# Nanobody swaps against archaeal ribosomal protein eL30

The target is the archaeal large ribosomal subunit protein eL30.

Target sequence: MDFEKAIEDAVQTGEVKIGSNETIETLENETAELVITANNCPIEIDQQITQLAIEKEIKVIELNTSNYELGALCGRPHSVAALSIVDPGKSRILGVQEITGEINE

Starting nanobody (VHH), numbered sequentially along the chain: EVQLVESGGGLVKPGGSLRLSCAASGFTSGVASMFWFRQAPGKEREFVSAIRVGQPPTYADSVKGRFTISRDNAKNSLYLQMNSLRAEDTAVYYCVTRLSYRGASFSYWGQGTLVTVSS

Folding the sequences together gives this model.
């Protein structure tokens, strides 16, 4: 899967909450379907997101992209350390869960 | 199917040591990052330690100097060395591991291993 394209599609056609605070809110209110972090997400933010995601049984995917690049994918003029997929729209991004079931072979 | 199994918990006296392990089965890719969390009875889950590729380990203030996170690539194993254990360290310890696949890293977690520190 081309993760960058899938994220762009979700931003354009679905409901994506962009930013660390917004991501945490979707975990707390249980609307997140998937969380994505940049590879340079500050550890304090990453640990909080990871803790909540475990409690809520939501998958977290760390991309091999910087927060600057992730911000650009979201169409934002600033860095984005984390985002959550609430509704994928036309994006195939939630198909990643099937991929994780396949990689253990 | 990837399975993540914590081990090494048990009963230990204050001042003692334990070494927790976190092993992935069904896995052939590299480990990108690892977290340890713990949850004491009646308390919220809390962060213990983390390690990411290319970065120094991070520790909660309450465990700095006593706990060491490490990995052994030859055994494909991840460890938490716990020294100078105290009663307040009693908790179920959970490992979260991110495993690399096709330019992304996917989070897996285990069921936890119980550490009891008591006289």
């Amino acid at each position: 899967m081309d993760f960058e394209k899938a994220i762009e599609d979700a931003v354009q056609t679905g409901e994506v909450k962009i930013g660390s605070n917004e991501t945490i809110e979707t975990l707390e209110n249980e609307t997140a379907e998937l969380v994505i972090t940049a590879n340079n997400c500050p550890i304090e933010i990453d640990q909080q997101i990871t803790q909540l995601a475990i409690e809520k049984e939501i998958k977290v995917i760390e991309l091999n992209t910087s927060n600057y690049e992730l911000g650009a994918l979201c169409g934002r003029p600033h860095s984005v350390a984390a985002l959550s997929i609430v509704d994928p729209g036309k994006s195939r991004i939630l198909g990643v869960q099937e991929i994780t079931g396949e990689i253990n072979e | 199917e990837v399975q993540l199994v914590e081990s090494g918990g048990g009963l230990v006296k204050p001042g003692g040591s334990l070494r927790l392990s976190c092993a992935a089965s069904g896995f052939t890719s590299g480990v990108a990052s690892m977290f340890w969390f713990r949850q004491a009875p009646g308390k919220e889950r809390e962060f213990v330690s983390a390690i990411r590729v290319g970065q120094p380990p991070t520790y909660a203030d309450s465990v700095k100097g006593r706990f060491t996170i490490s990995r052994d690539n030859a055994k494909n194993s991840l460890y938490l060395q716990m020294n100078s254990l105290r009663a307040e360290d009693t908790a179920v310890y959970y490992c979260v591991t991110r495993l690399s696949y096709r330019g992304a890293s996917f989070s897996y977690w285990g069921q936890g291993t119980l550490v009891t520190v008591s006289s």

All structures and outcomes described here are computed predictions, not experimental measurements.

## S33D and F106Y

The first candidate carries S33D in CDR1 and F106Y in CDR3. The predicted outcome for binding is a steep decline. In the starting design, binder S33 grazes target E62, and binder F106 rests against target F3, I61 and V96. The candidate has no reliable pose, so contacts cannot explain the loss, although repulsion between the new aspartate and target E62 is plausible. The starting design remains the baseline.

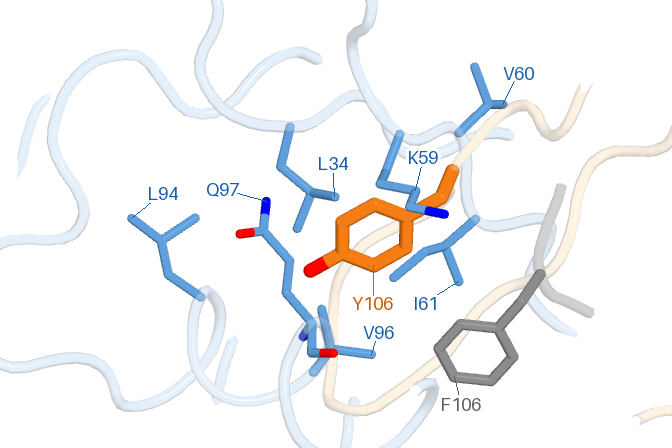
F106Y laid onto the earlier pose, with the old side chain gray, the new one orange, and target residues including I61, V96 and Q97 blue. The close-ups each come from a single predicted structure, whose polar contacts are dashed; some don't hold up in repeat predictions, and the text doesn't count them.

## G54N and F106Y

G54N with F106Y: a better predicted binder. Position 54, in CDR2, makes no lasting contact before or after. Binder Y106 keeps target I61 but trades target F3 and V96 for Q97, E98 and I99, and binder F27 and L99 also reach target I99. Neither swap is isolated, but tyrosine is evidently tolerated, which implicates S33D in the previous loss. Both swaps enter the baseline.

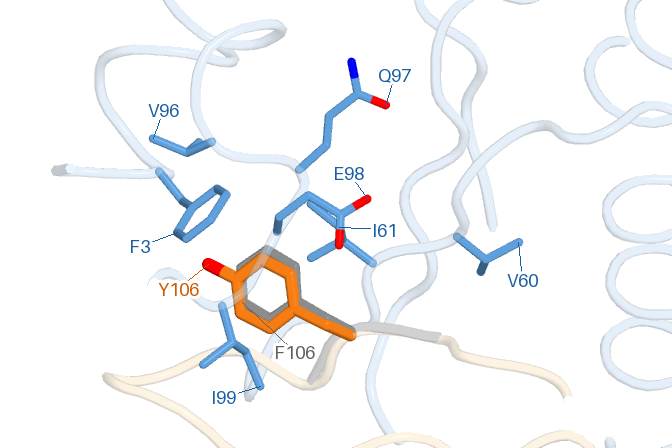
F106Y with target F3, I61 and V96 through I99.

## Y106F and S107E

With Y106F and S107E in CDR3, predicted recognition of the target is far poorer than in the baseline. Baseline S107 lies against target V60 and hydrogen-bonds to its backbone, whereas the candidate cannot be placed with confidence. Y106F merely restores the starting residue, so the likelier cause is a long, charged glutamate disturbing this close backbone pairing. Neither swap is kept.

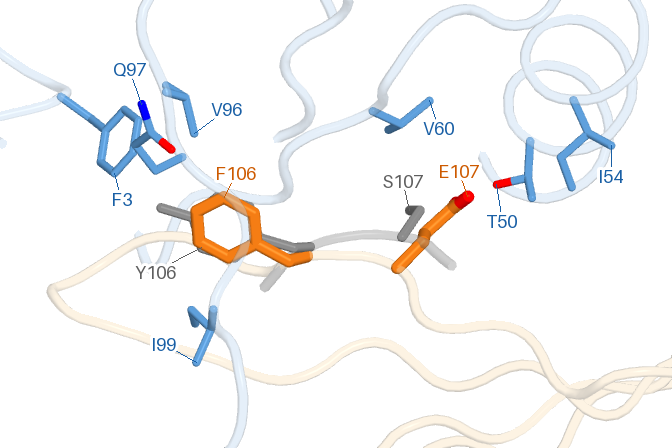
Y106F and S107E with target residues including F3, V60 and I99.

## T58H and S105Y

The binder receives T58H in CDR2 and S105Y in CDR3, and predicted binding improves. Histidine touches target I43, as threonine does. Binder Y105 preserves the backbone hydrogen bond to target E62 and adds packing against it, so the ring may reinforce the pairing with this strand. Binder S33 also gains a hydrogen bond to target E62, while binder F27 and L99 leave target I99. The swaps share the credit and are carried forward.

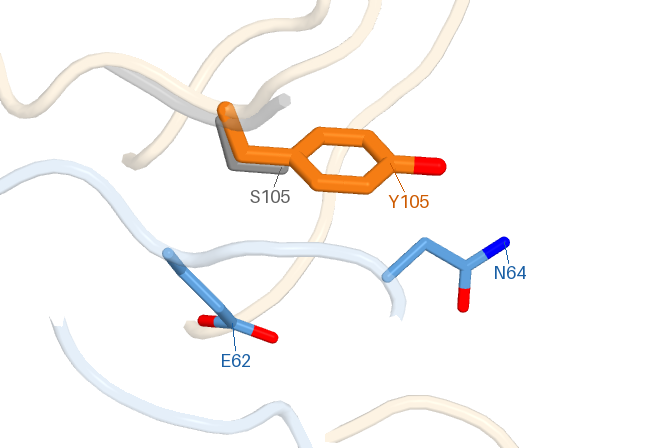
S105Y beside target E62 and N64.

## V96L and R98H

V96L with R98H, at the base of CDR3: a much worse predicted binder. Binder R98 forms salt bridges with target D46 and E62 and a hydrogen bond with target T50. The shorter, largely neutral histidine only rests against target T50 and V60. Binder L96 skims target T50 and I54, where valine sits snugly, and the pose shifts. Lost charge pairing probably contributes, though leucine may too. The baseline stands.

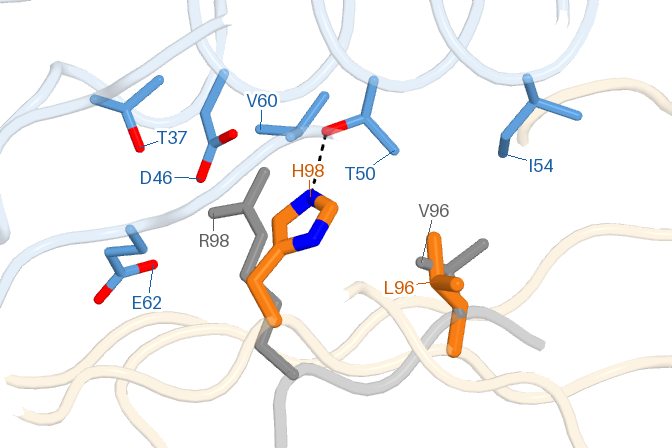
V96L and R98H with target D46, T50, I54, V60 and E62.

## R102I and Y108T

In the candidate with R102I and Y108T, modelled recognition is far poorer than in the baseline. Both CDR3 residues start out peripheral: R102 brushes target M1 and F3, and Y108 brushes target G101. Neither replacement holds a contact, and the pose shifts, taking binder F35 and A50 off target I43. The faint original contacts do not explain so large a loss; altered loop shape is one possibility. Both swaps are dropped.

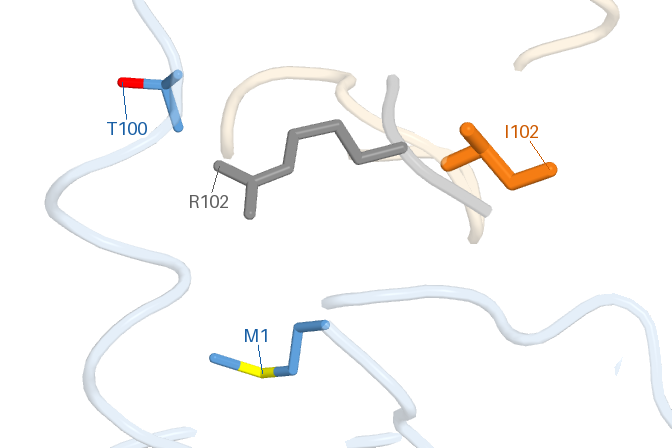
R102I with target M1 and T100.

## Y101M and R102V

CDR3 takes Y101M and R102V, with essentially no change in predicted binding. Binder position 101 moves from target T100 to I103, and position 102 exchanges its glancing contacts for packing on target I99. Arginine thus appears dispensable at 102, which casts suspicion on Y108T in the preceding candidate, though valine and isoleucine need not behave alike. The baseline is retained.

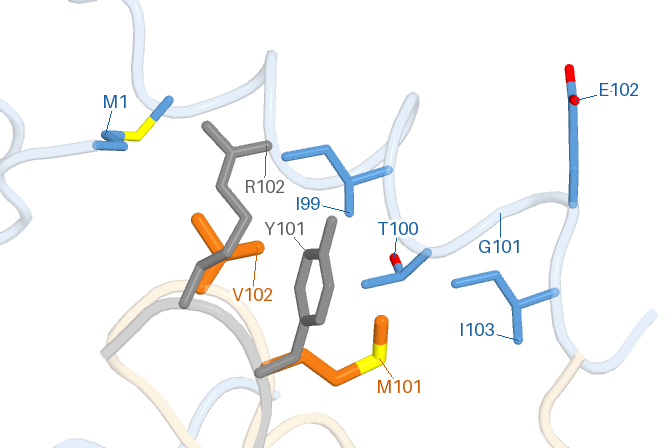
Y101M and R102V with target M1 and I99 through I103.

## A104L and S107T

A104L with S107T, both in CDR3: a better binder, as modelled. Leucine keeps alanine's contact with target F3 and extends to target I61, a suitably hydrophobic pairing. Threonine preserves serine's packing and hydrogen bonds at target V60, and its branched side chain may favor an extended backbone. Either swap could supply the gain, which comes despite binder R45 losing its backbone hydrogen bond to target Q51. Both join the baseline.

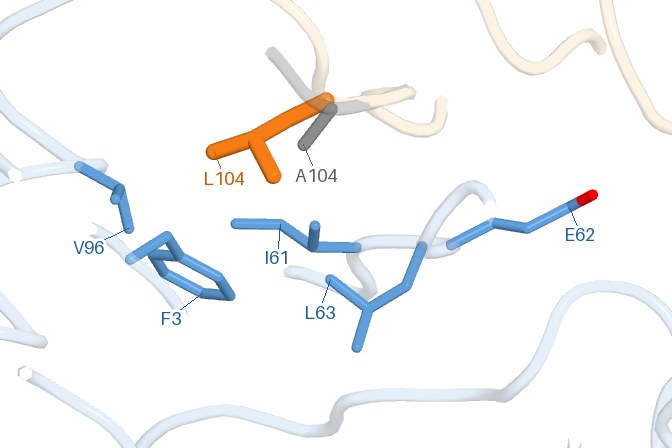
A104L with target F3, I61, E62, L63 and V96.

## R98H and Y105G

With R98H and Y105G, computed recognition falls far below that of the baseline. Binder H98 hydrogen-bonds to target D46 and T50 but lacks arginine's salt bridges. Binder G105 loses the backbone bond to target E62 and the packing on target E62 and N64, and the pose shifts. Lost charge and a more flexible CDR3 could each be responsible. Neither swap is kept.

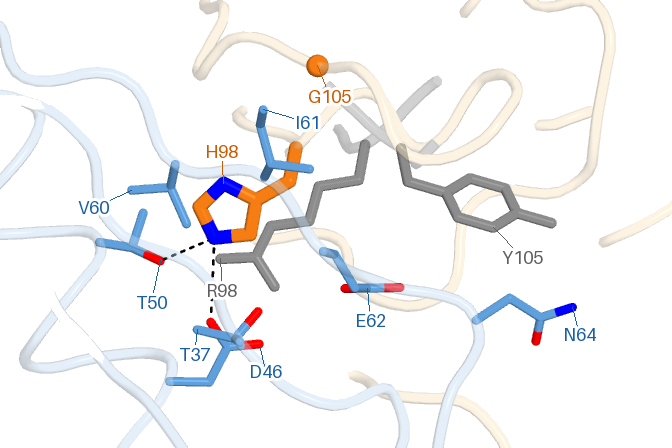
R98H and Y105G with target residues including D46, T50, E62 and N64.

## F35R and R98S

The binder receives F35R in CDR1 and R98S in CDR3, and predicted binding declines sharply. Binder R35 takes over the salt bridges to target D46 and E62 and the hydrogen bond to target T50, while binder S98 hydrogen-bonds to target E62. Reaching the same partners is apparently insufficient. The arginine's geometry may matter, as may the lost aromatic packing of binder F35 on target D46 and Q47. The baseline stands.

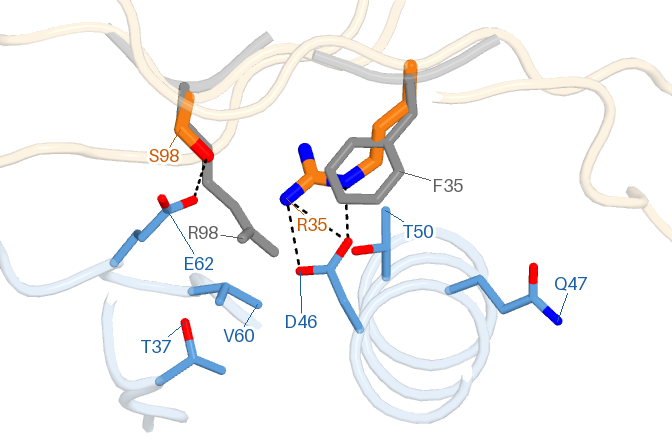
F35R and R98S with target D46, Q47, T50 and E62.

## A50G and R52D

A50G with R52D, both in CDR2: a far worse predicted binder. Baseline A50 and R52 lie against target I43, and the arginine also bonds to the target C41 backbone and pairs with target D46. The candidate adopts a different pose, with glycine out of steady contact and aspartate hydrogen-bonded to target Q47. Charge reversal beside an acidic helix is the likely cause, perhaps with lost packing. Both swaps are dropped.

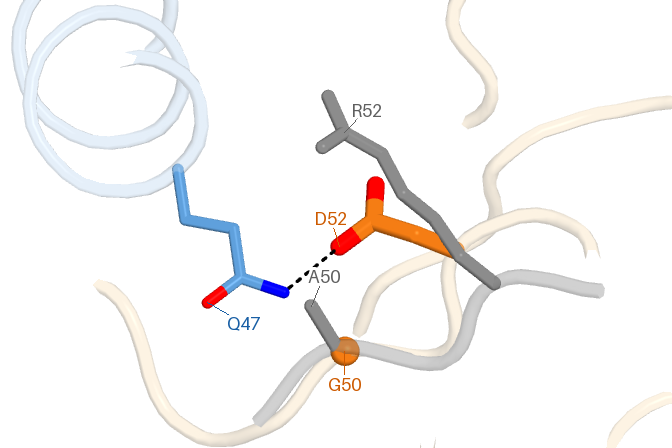
A50G and R52D with target Q47, the old binder laid onto the new pose.

## H58V and L104G

In the candidate with H58V and L104G, expected recognition is about equal to that of the baseline. Valine maintains histidine's contact with target I43. Glycine only grazes target F3 and I61, which leucine covers, while binder R102 gains a backbone hydrogen bond to target M1. Leucine therefore seems inessential, although valine or the new bond may compensate for it. The baseline is unchanged.

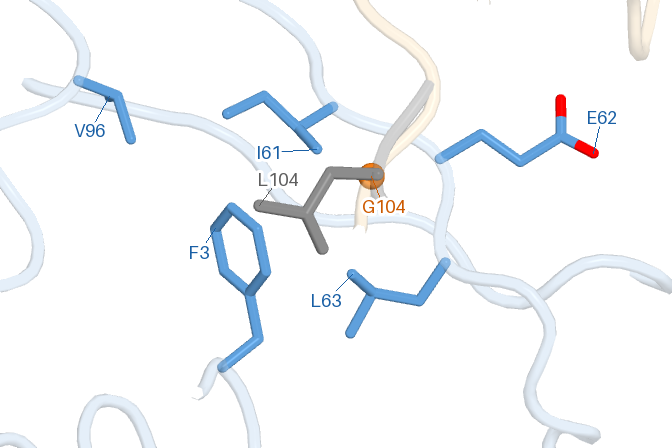
L104G with target F3, I61, E62, L63 and V96.

## Y105S and T107A

CDR3 takes Y105S and T107A, and the predicted outcome is a large decline in binding. The backbone pairing with target V60 and E62 survives. However, binder position 105 no longer leans on target E62 and N64, and position 107 loses its packing and side-chain hydrogen bond at target V60. Backbone pairing appears to need side-chain support from at least one of these positions. Neither swap is kept.

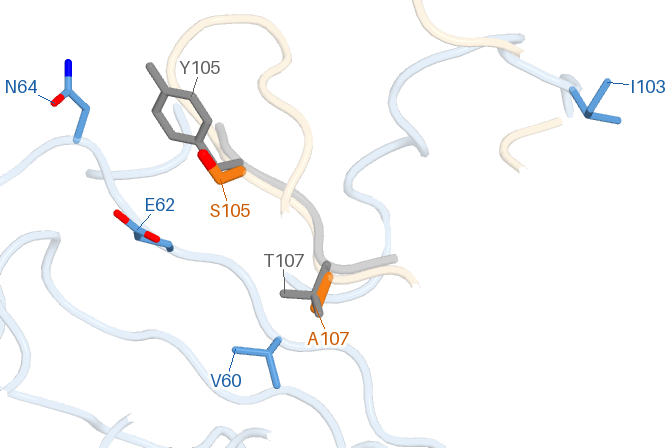
Y105S and T107A with target V60, E62, N64 and I103.

## T107F and Y108A

T107F with Y108A: a much worse binder by prediction. No dependable pose emerges, so only the old contacts offer clues. Phenylalanine lacks the hydroxyl that binder T107 presents to the target V60 backbone, and it may be too bulky there. Binder Y108 only skims target T100 and I103, yet its removal again accompanies a large loss, perhaps reflecting a structural role. The baseline stands.

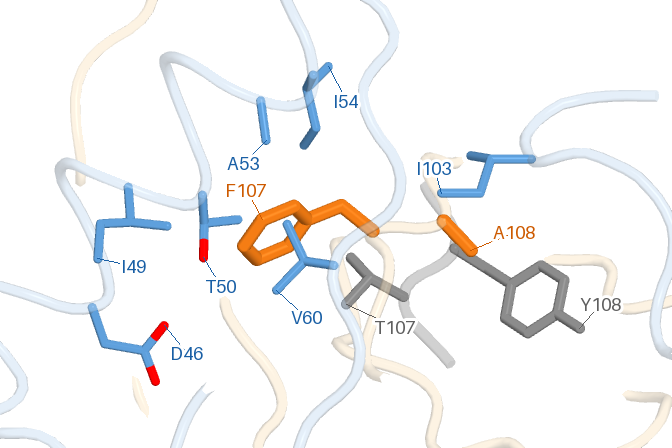
T107F and Y108A laid onto the earlier pose, with target residues including T50, I54, V60 and I103.

## R52Y and R98K

With R52Y and R98K, predicted recognition is much poorer than in the baseline. Binder Y52 still touches target I43 but forfeits the salt bridge to target D46 and the bond to target C41. Binder K98 keeps the salt bridges to target D46 and E62 but loses the hydrogen bond to target T50. Positive charge at 98 alone seems insufficient, though the loss cannot be assigned to either swap. Both are dropped.

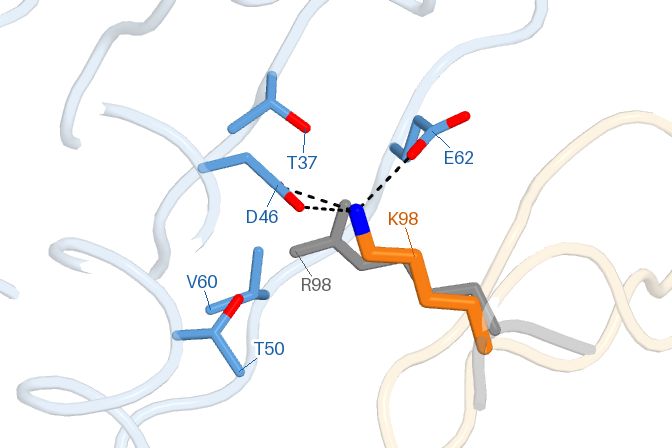
R98K with target T37, D46, T50, V60 and E62.

## R98D and T107K

The binder receives R98D and T107K, and computed binding declines steeply. Aspartate holds none of arginine's contacts, consistent with repulsion from target D46 and E62. Binder K107 forms a salt bridge with target D46 and keeps the backbone pairing with target V60, but lacks threonine's hydroxyl bond. Its charge apparently cannot replace the arginine. The baseline is retained.

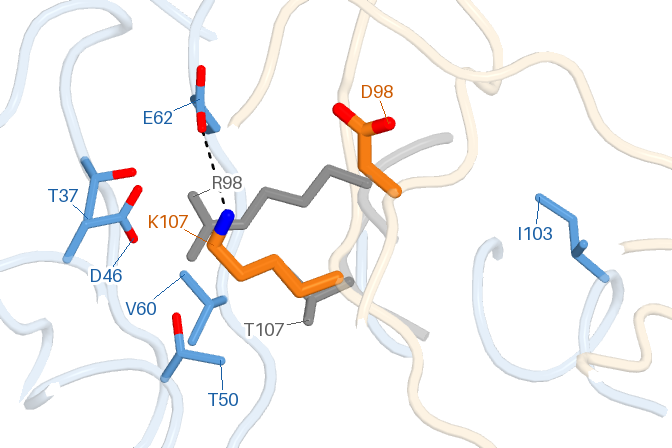
R98D and T107K with target residues including D46, T50, V60 and E62.

## G54N, T58H, A104L, S105Y, F106Y and S107T together

The best design overall is the baseline established by A104L and S107T. It has a confidently modelled interface and is predicted to bind far better than the starting nanobody.

Final sequence: EVQLVESGGGLVKPGGSLRLSCAASGFTSGVASMFWFRQAPGKEREFVSAIRVNQPPHYADSVKGRFTISRDNAKNSLYLQMNSLRAEDTAVYYCVTRLSYRGLYYTYWGQGTLVTVSS

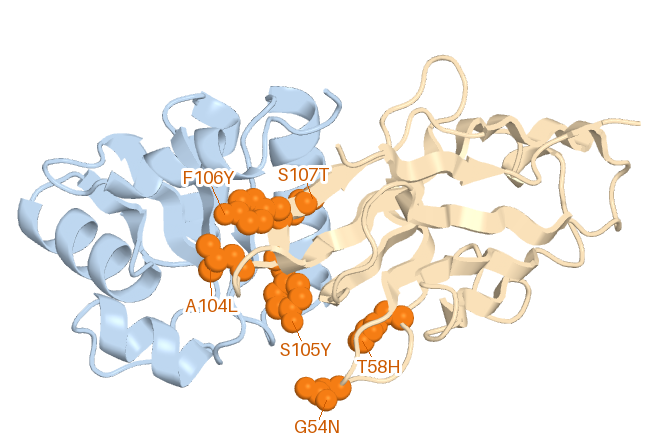
The whole final complex, with the target pale blue, the binder pale orange, and side chains that differ from the start as orange spheres.

The predictions favor arginine at binder positions 52 and 98, both facing target D46, with R98 also reaching target E62 and T50. Around them, binder F35, F37, F47, A50, V96 and W109 provide a nonpolar surface for the target helix running from I43 to I54.

They also favor CDR3 backbone pairing with target V60 and E62, supported by tyrosine at binder position 105 and a small hydroxyl side chain at 107. An aromatic residue at 106 covers target I61. Binder positions 58, 101, 102 and 104 appear more permissive.

The changes to avoid are acidic residues at binder positions 33, 52, 98 or 107, replacement of either key arginine, bulky or hydroxyl-free residues at 107, and probably removal of Y108. Because every candidate carries a pair of swaps, these single-position preferences remain inferences.